# Substitutions in a minibinder against a putative bacterial RNA-binding protein

The target is a putative RNA-binding protein from bacteria.

Target sequence: MTQRKPLSPTQRKHLKGLAHALKPMVMVGKEGVTESVVTAADEVLATQELIKVRFQEFKEQRNELSEELAERANAHLVGIIGHMATLYRPHANPDKRKIRLPKA

Starting binder: DPDDAEDARTAARIRRRLSAFARRHGYTLRFERKPDGYTFRFRTKRAMPFAVLDRKGYSPEEIIAIAEEFLREIQ

The two are predicted to dock like this:
């Protein structure tokens, strides 16, 4: 229906700063981005808006799998550092959002 | 189904080990057996992290060790 607008560089930097202290909320095993993983990411994004996902495996495929998970969870992929991908999905209702993004 | 019964026994063993470990660290474990693997929620008042580990490719001992490491990380 609608496409997500890309995060601006300023917005991405803001989210990366907020994500620095976060602990992972979802862990992905050897089968990659399964239905259970997508369901888990969707559930935690709905309440937390900004999460880290830890990959137990997939050293070479991590970027691709991170992009797949973000797409299937209708989230932005903020960045990847080490074994962690940071995902962001604001609450659909602006009044319920916990994170304020800076001006683009 | 004998294979399903064996997997259920394996899952129960994993759940028992991880529940004891999680409780010692201040978490309540919620464990579910799914077609694509096991899910672990480590509930606290602040958050409920998920770990999703596939059934294939990990021994029961590996699943326990990986889940314990994850729990220590989210502390």
């Amino acid at each position: 229906m609608t496409q997500r607008k890309p995060l601006s560089p300023t917005q991405r930097k803001h989210l990366k700063g907020l994500a620095h202290a976060l602990k992972p909320m979802v862990m992905v095993g050897k089968e990659g981005v399964t239905e259970s993983v997508v369901t888990a990411a969707d559930e935690v994004l709905a309440t937390q808006e900004l999460i880290k996902v830890r990959f137990q495996e997939f050293k070479e495929q991590r970027n691709e799998l991170s992009e797949e998970l973000a797409e299937r969870a209708n989230a932005h992929l903020v960045g990847i550092i080490g074994h962690m991908a940071t995902l962001y999905r604001p609450h659909a209702n602006p009044d319920k959002r916990k994170i304020r993004l800076p001006k683009a | 189904d004998p294979d399903d019964a064996e997997d259920a026994r394996t899952a129960a063993r994993i759940r028992r080990r991880l529940s004891a470990f999680a409780r010692r660290h201040g978490y309540t474990l919620r464990f579910e057996r799914k077609p694509d693997g096991y899910t672990f929620r480590f509930r606290t008042k602040r958050a409920m992290p998920f770990a999703v580990l596939d059934r294939k490719g990990y021994s029961p001992e590996e699943i326990i060790a990986i889940a314990e490491e994850f729990l220590r990380e989210i502390q």

All structures and effects on binding here are computed, not measured.

## Glu73 to Leu

In the starting design, the first parent, Glu73 in helix 2 rests against target Pro24 and forms a salt bridge with target Arg54. Changing it to Leu is predicted to be neutral, so the parent stays.

Leu still touches target Arg54, but the salt bridge and Pro24 contact go, along with some backbone pairing between the chains. A new backbone hydrogen bond from binder Gln75 to target Lys23 may partly compensate.

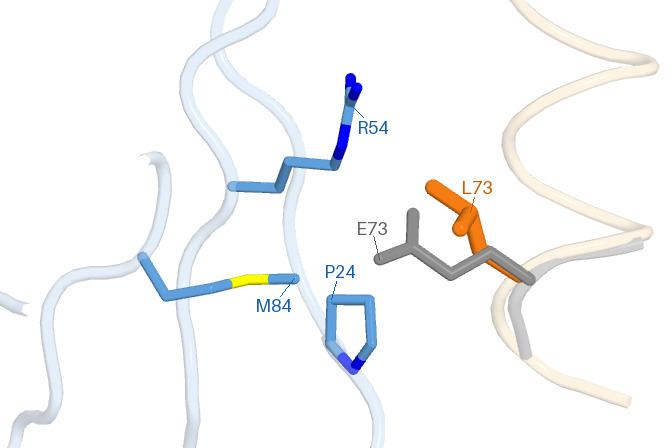
Glu73 to Leu, with the old side chain in gray, the new one in orange, and target Pro24, Arg54 and Met84 in blue. Each close-up shows one of several predicted models, with close polar atoms joined by dashes; the discussion ignores those that don't recur across predictions.

## Pro49 to Phe and Val52 to Ala

Both positions lie in binder strand 3. Pro49 touches target Met25, while Val52 pairs with the backbone of target Met27 and Gly29 and leans on Ser36 and Val37. The double mutant is predicted to be deleterious and is dropped.

Phe49 and Ala52 keep those packing partners, but Ala52 loses the backbone pairing. A looser strand junction could explain the result, though neither substitution is tested alone here.

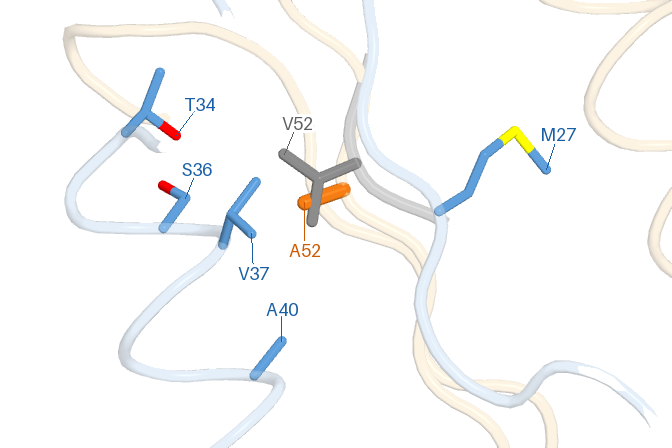
Val52 to Ala, with target Met27, Ser36 and Val37.

## Asp36 to Asn and Tyr58 to Asp

These binder loop residues both make hydrogen bonds: Asp36 to target Thr34 and Ser36, and Tyr58 to target Glu57 and the Lys30 backbone. Replacing them together is predicted to be deleterious.

The mutant cannot be placed reliably on the target, so there are no new contacts to interpret. One possibility is that Asp58 is repelled by target Glu57.

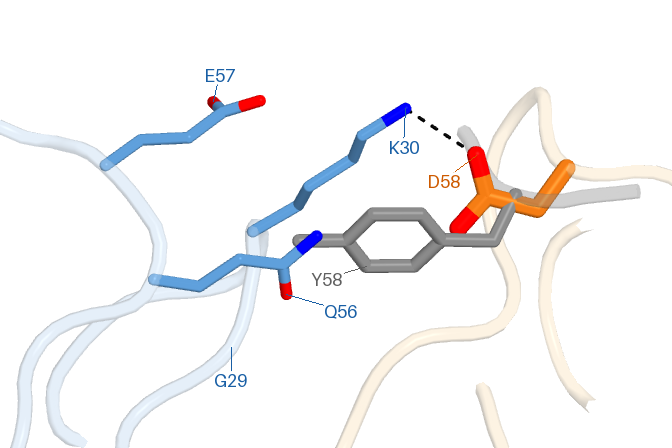
Tyr58 to Asp, with target Lys30, Gln56 and Glu57.

## Asp54 to Arg

Binder Asp54, in strand 3, hydrogen-bonds to the backbone of target Lys30 and Glu31, close to the negative charge of Glu31. The charge reversal is predicted to be deleterious.

The new Arg touches target Glu31 without those hydrogen bonds, and binder Ala51 and Leu53 lose contact with target Met27. Asp can accept bonds from backbone NH groups, which probably matters more here than the nearby like charge.

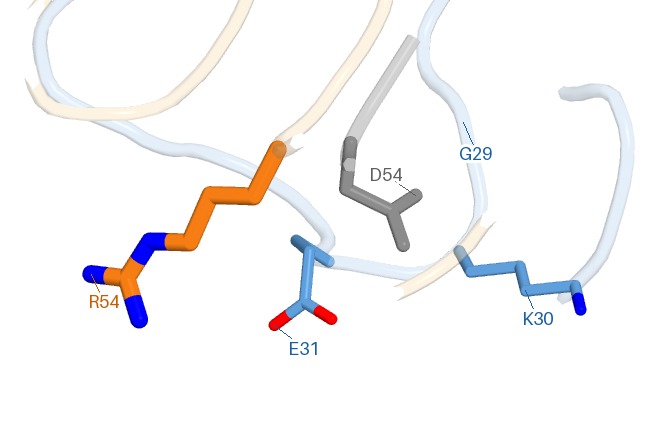
Asp54 to Arg, with target Gly29, Lys30 and Glu31.

## Asp54 to Ser and Gly57 to Asp

Asp54 holds the target's Lys30 and Glu31 loop, and the backbone of binder loop residue Gly57 also bonds to Lys30. In combination, Ser and Asp are predicted to be deleterious, leaving the parent unchanged.

Ser54 hydrogen-bonds to target Glu31 but gives up the bonds to the loop's backbone. Asp57 keeps the Lys30 bond while placing its own negative charge near Glu31. Either could contribute.

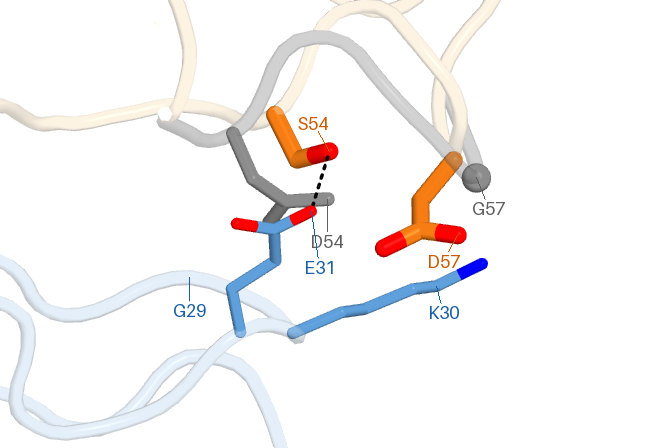
Asp54 to Ser and Gly57 to Asp, with target Gly29, Lys30 and Glu31.

## Ala51 to Trp and Gly57 to Ser

Ala51 in strand 3 sits against target Met27, and Gly57 bonds through its backbone to target Lys30. This mutant is predicted to be deleterious.

Ser57 adds a hydrogen bond to target Glu31, and Trp51 meets target Val26 instead of Met27. Binder Phe50 and Val52 lose backbone bonds to the target's Met27 to Gly29 stretch, suggesting that the bulky indole pushes the strands apart.

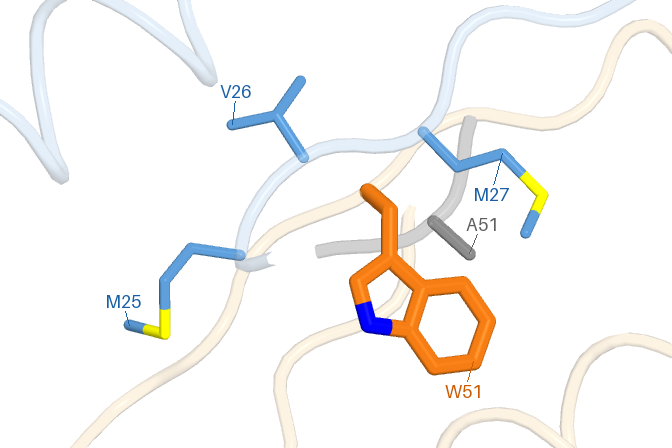
Ala51 to Trp, with target Met25, Val26 and Met27.

## Pro49 to Phe and Tyr58 to Asn

Pro49 contacts target Met25, while Tyr58 lies along target Lys30, bonding to its backbone and to Glu57. Together the substitutions are predicted to be beneficial, and this mutant becomes the parent.

Phe49 stays on target Met25, and Asn58 trades the tyrosine's contacts for a hydrogen bond to target Gln56. Binder Glu69 loses its salt bridge to target Arg54 in this model. Phe generally suits a strand better than Pro and offers more nonpolar surface, but this comparison cannot divide the credit.

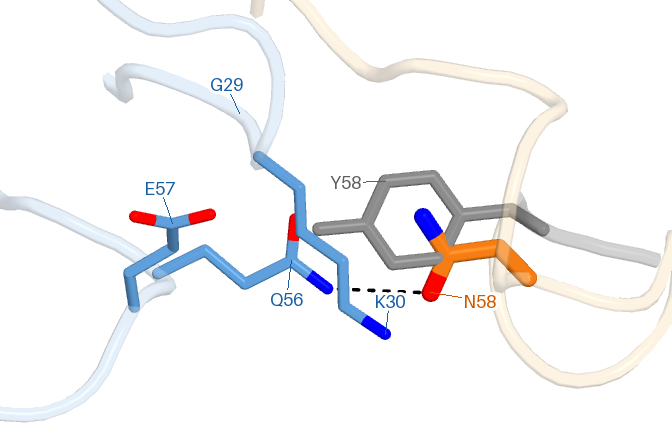
Tyr58 to Asn, with target Lys30, Gln56 and Glu57.

## Val52 to Ala

In the new parent, Val52 still pairs with target Met27 and Gly29 and touches Ser36 and Val37. Trimming it to Ala is predicted to be strongly beneficial, and the substitution is carried forward.

Ala52 keeps the Met27 pairing and makes a backbone bond to target Gln56. Elsewhere, binder Arg43 gains a salt bridge to target Glu43, and the binder's Arg46 backbone bonds to target Gln48. The smaller side chain may let the whole binder settle differently.

The earlier mutant with Phe49 and Ala52 was predicted to be deleterious and differs from this one only in having Tyr58. In this background, then, the predictions clearly prefer Asn58.

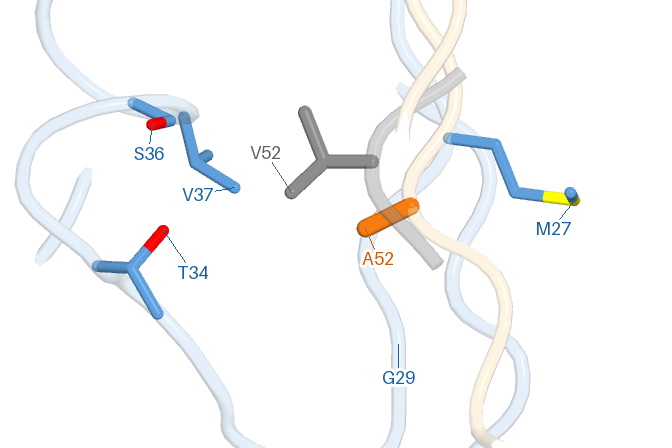
Val52 to Ala, with target Met27, Gly29, Ser36 and Val37.

## Ala47 to Ile and Phe50 to Leu

Binder loop residue Ala47 only grazes target Met25. Phe50 in strand 3 pairs with the backbone of target Met25 and Met27 and covers Ser36, Val37 and Ala40 on a target helix. The pair of substitutions is predicted to be strongly deleterious.

Ile47 remains peripheral. Leu50 preserves the backbone pairing but reaches only Ala40 on the helix, so losing the broad aromatic ring is a plausible cause, though it is not isolated.

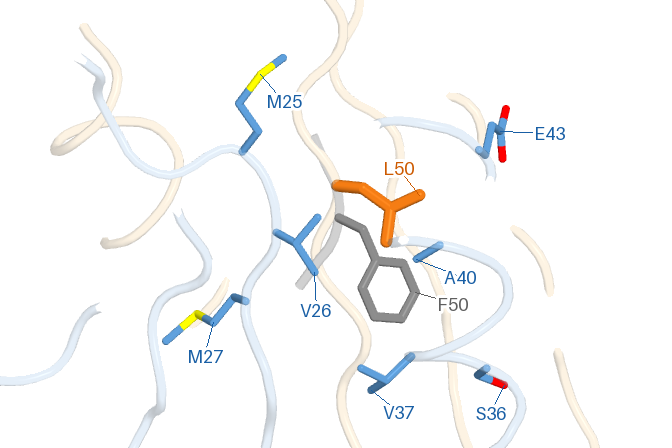
Phe50 to Leu, with target Met25, Met27, Ser36, Val37 and Ala40.

## Glu69 to Asp and Glu73 to His

In the current parent, both helix 2 glutamates form salt bridges with target Arg54, and Glu73 also touches target Pro24. The effect of replacing them is predicted to be strongly deleterious.

Asp69 retains its salt bridge, whereas His73 leaves both partners and merely brushes target Lys23. Uncovering this patch may be the cost, although the shorter Asp could also shift the helix.

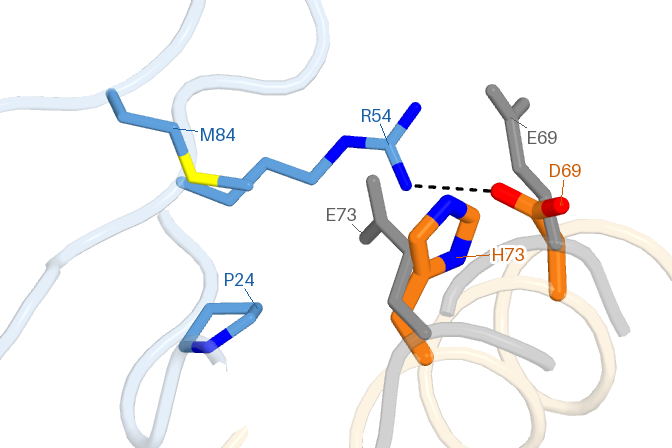
Glu69 to Asp and Glu73 to His, with target Pro24, Arg54 and Met84.

## Arg46 to His and Ile66 to Trp

Binder loop residue Arg46 bonds through its backbone to target Gln48, and Ile66 in helix 2 nestles against target Met27 and Gln56. This combination is predicted to be strongly deleterious.

No dependable model of the complex emerges. Trp may be too large for the space beside Met27, but that is an inference from size alone.

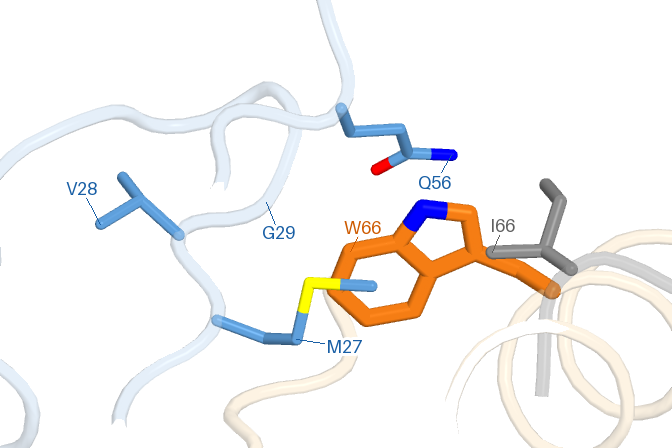
Ile66 to Trp, with target Met27, Val28, Gly29 and Gln56.

## Met48 to Leu and Ala51 to Trp

On strand 3, Met48 lies across target Ala40, Glu43 and Val44, and Ala51 touches target Met27. Changing both is predicted to be strongly deleterious.

The binder's position becomes uncertain, so contacts offer no explanation. Both mutants carrying Trp51 fare poorly, which fits crowding at the strand junction, but branched Leu may also be a poor stand-in for flexible Met.

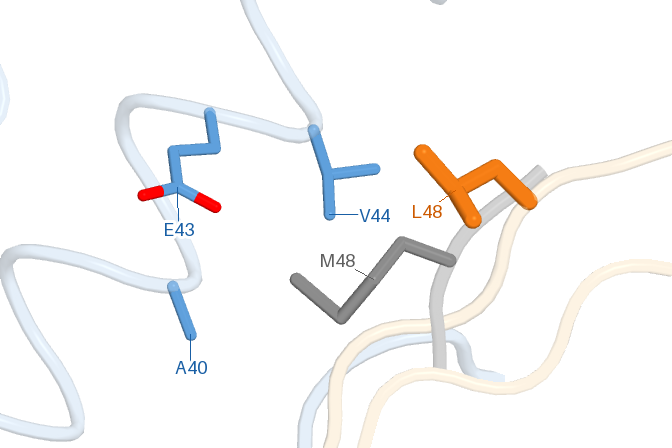
Met48 to Leu, with target Ala40, Glu43 and Val44.

## Met48 to His and Phe70 to Tyr

Met48 covers the target helix at Ala40, Glu43 and Val44, while Phe70 in binder helix 2 rests on target Pro24 and Met27. The resulting mutant is predicted to be strongly deleterious.

Tyr70 keeps the ring contacts and adds hydrogen bonds to the backbone of target Pro24 and Met25. His48, however, leaves the helix, and the links from binder Arg43 and Arg46 disappear. These losses seem to outweigh the added bonds.

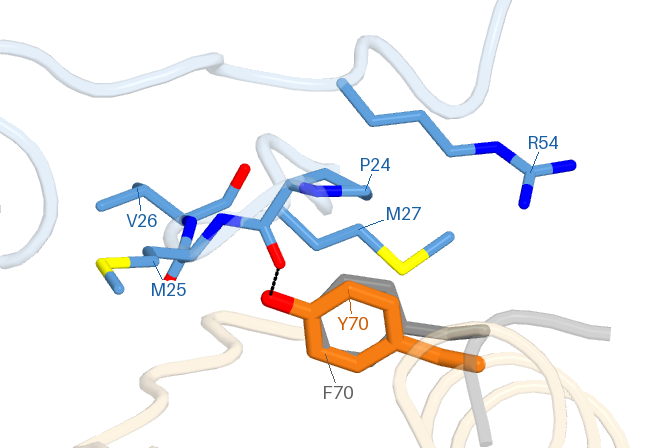
Phe70 to Tyr, with target Pro24, Met25 and Met27.

## Arg43 to Asn and Asp54 to Arg

Binder Arg43, in strand 2, forms a salt bridge with target Glu43. Asp54 touches target Gly29 and bonds to the Lys30 backbone. Substituting both is predicted to be strongly deleterious, and the parent stands.

The modelled complex is too uncertain to read. Still, Asn cannot form a salt bridge, and Arg at binder position 54 was already unfavorable alone, so both may contribute.

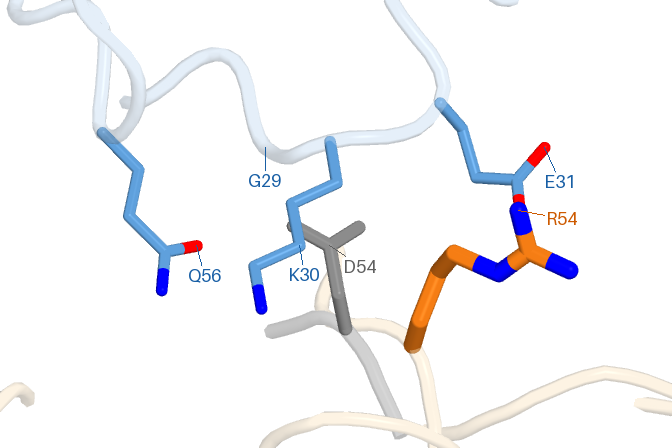
Asp54 to Arg, with target Gly29, Lys30, Glu31 and Gln56.

## Phe50 to Met and Ile74 to Glu

Phe50 joins the target's strand and helix contacts, while Ile74 in helix 2 makes a backbone bond to target Lys23. With Met and Glu in their places, the mutant is predicted to be strongly deleterious.

It has no reliable docked arrangement. The result agrees with the Leu50 mutant in suggesting that the ring matters, though a charge at binder position 74 could also be harmful.

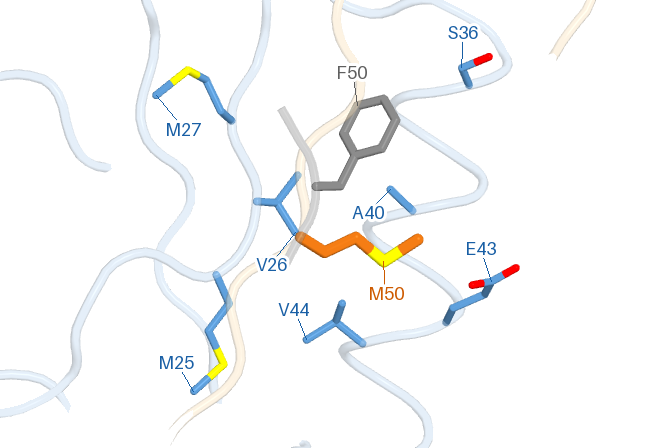
Phe50 to Met, with target Met25, Met27, Ser36 and Ala40.

## Asp36 to Glu and Glu73 to Leu

Binder Asp36 now sits against the like-charged target Glu31, and Glu73 contacts target Pro24 and forms a salt bridge with Arg54. This pair is predicted to be beneficial, and both substitutions are kept.

Glu36 still touches target Glu31 without the close approach of charges. Leu73 gives up the salt bridge but, unlike His, stays against both target residues. Binder Gly57 also regains its bond to target Lys30. Less repulsion with preserved packing is a reasonable explanation. Leu73 alone was neutral in a different parent, so its share is unknown.

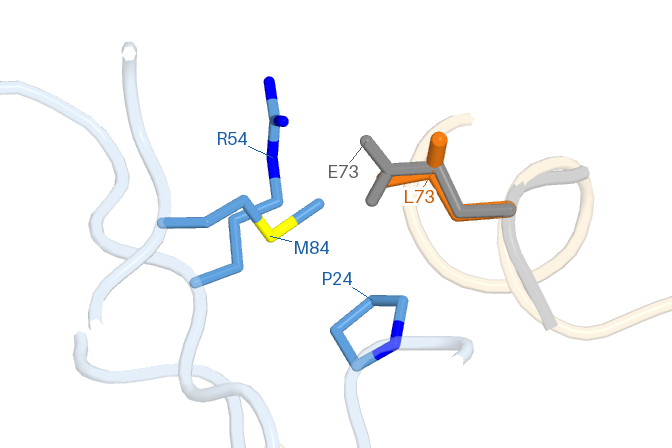
Glu73 to Leu, with target Pro24, Arg54 and Met84.

## The best design and what the predictions favor

The best design carries Asp36 to Glu, Pro49 to Phe, Val52 to Ala, Tyr58 to Asn and Glu73 to Leu. Together they are predicted to be strongly beneficial relative to the start, and the interface is modelled with confidence.

Final binder: DPDDAEDARTAARIRRRLSAFARRHGYTLRFERKPEGYTFRFRTKRAMFFAALDRKGNSPEEIIAIAEEFLRLIQ

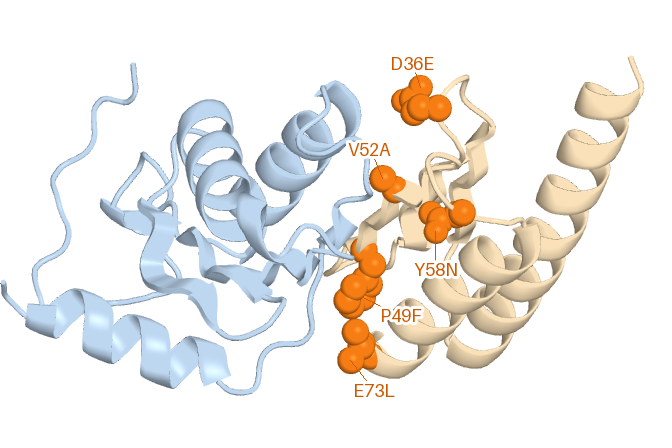
The final complex, with the target in pale blue, the binder in pale orange and the substituted side chains as orange spheres.

The predictions favor a binder whose strand 3 pairs with the backbone of target Met25 and Met27. Along that strand, they favor flexible Met48 and aromatic Phe50 against the target helix, Phe49 over target Pro24 and Met25, and small side chains at 51 and 52. Ala52 has the clearest single-substitution support, in a binder that already has Phe49 and Asn58.

On binder helix 2, the favored design sets nonpolar Ile66, Phe70 and Leu73 over the patch around target Met27 and Pro24, with Glu69 pairing with target Arg54. Around the rim, it uses short polar Asp54 and Asn58 at the target's Lys30 loop, Glu36 beside target Glu31, and Arg43 opposite target Glu43.

The predictions argue directly against Arg at binder position 54. With less certainty, since the evidence comes from double mutants, they also discourage Trp at 51 or 66, Asp at 57 or 58, His at 73, and the tested replacements of Met48 and Phe50.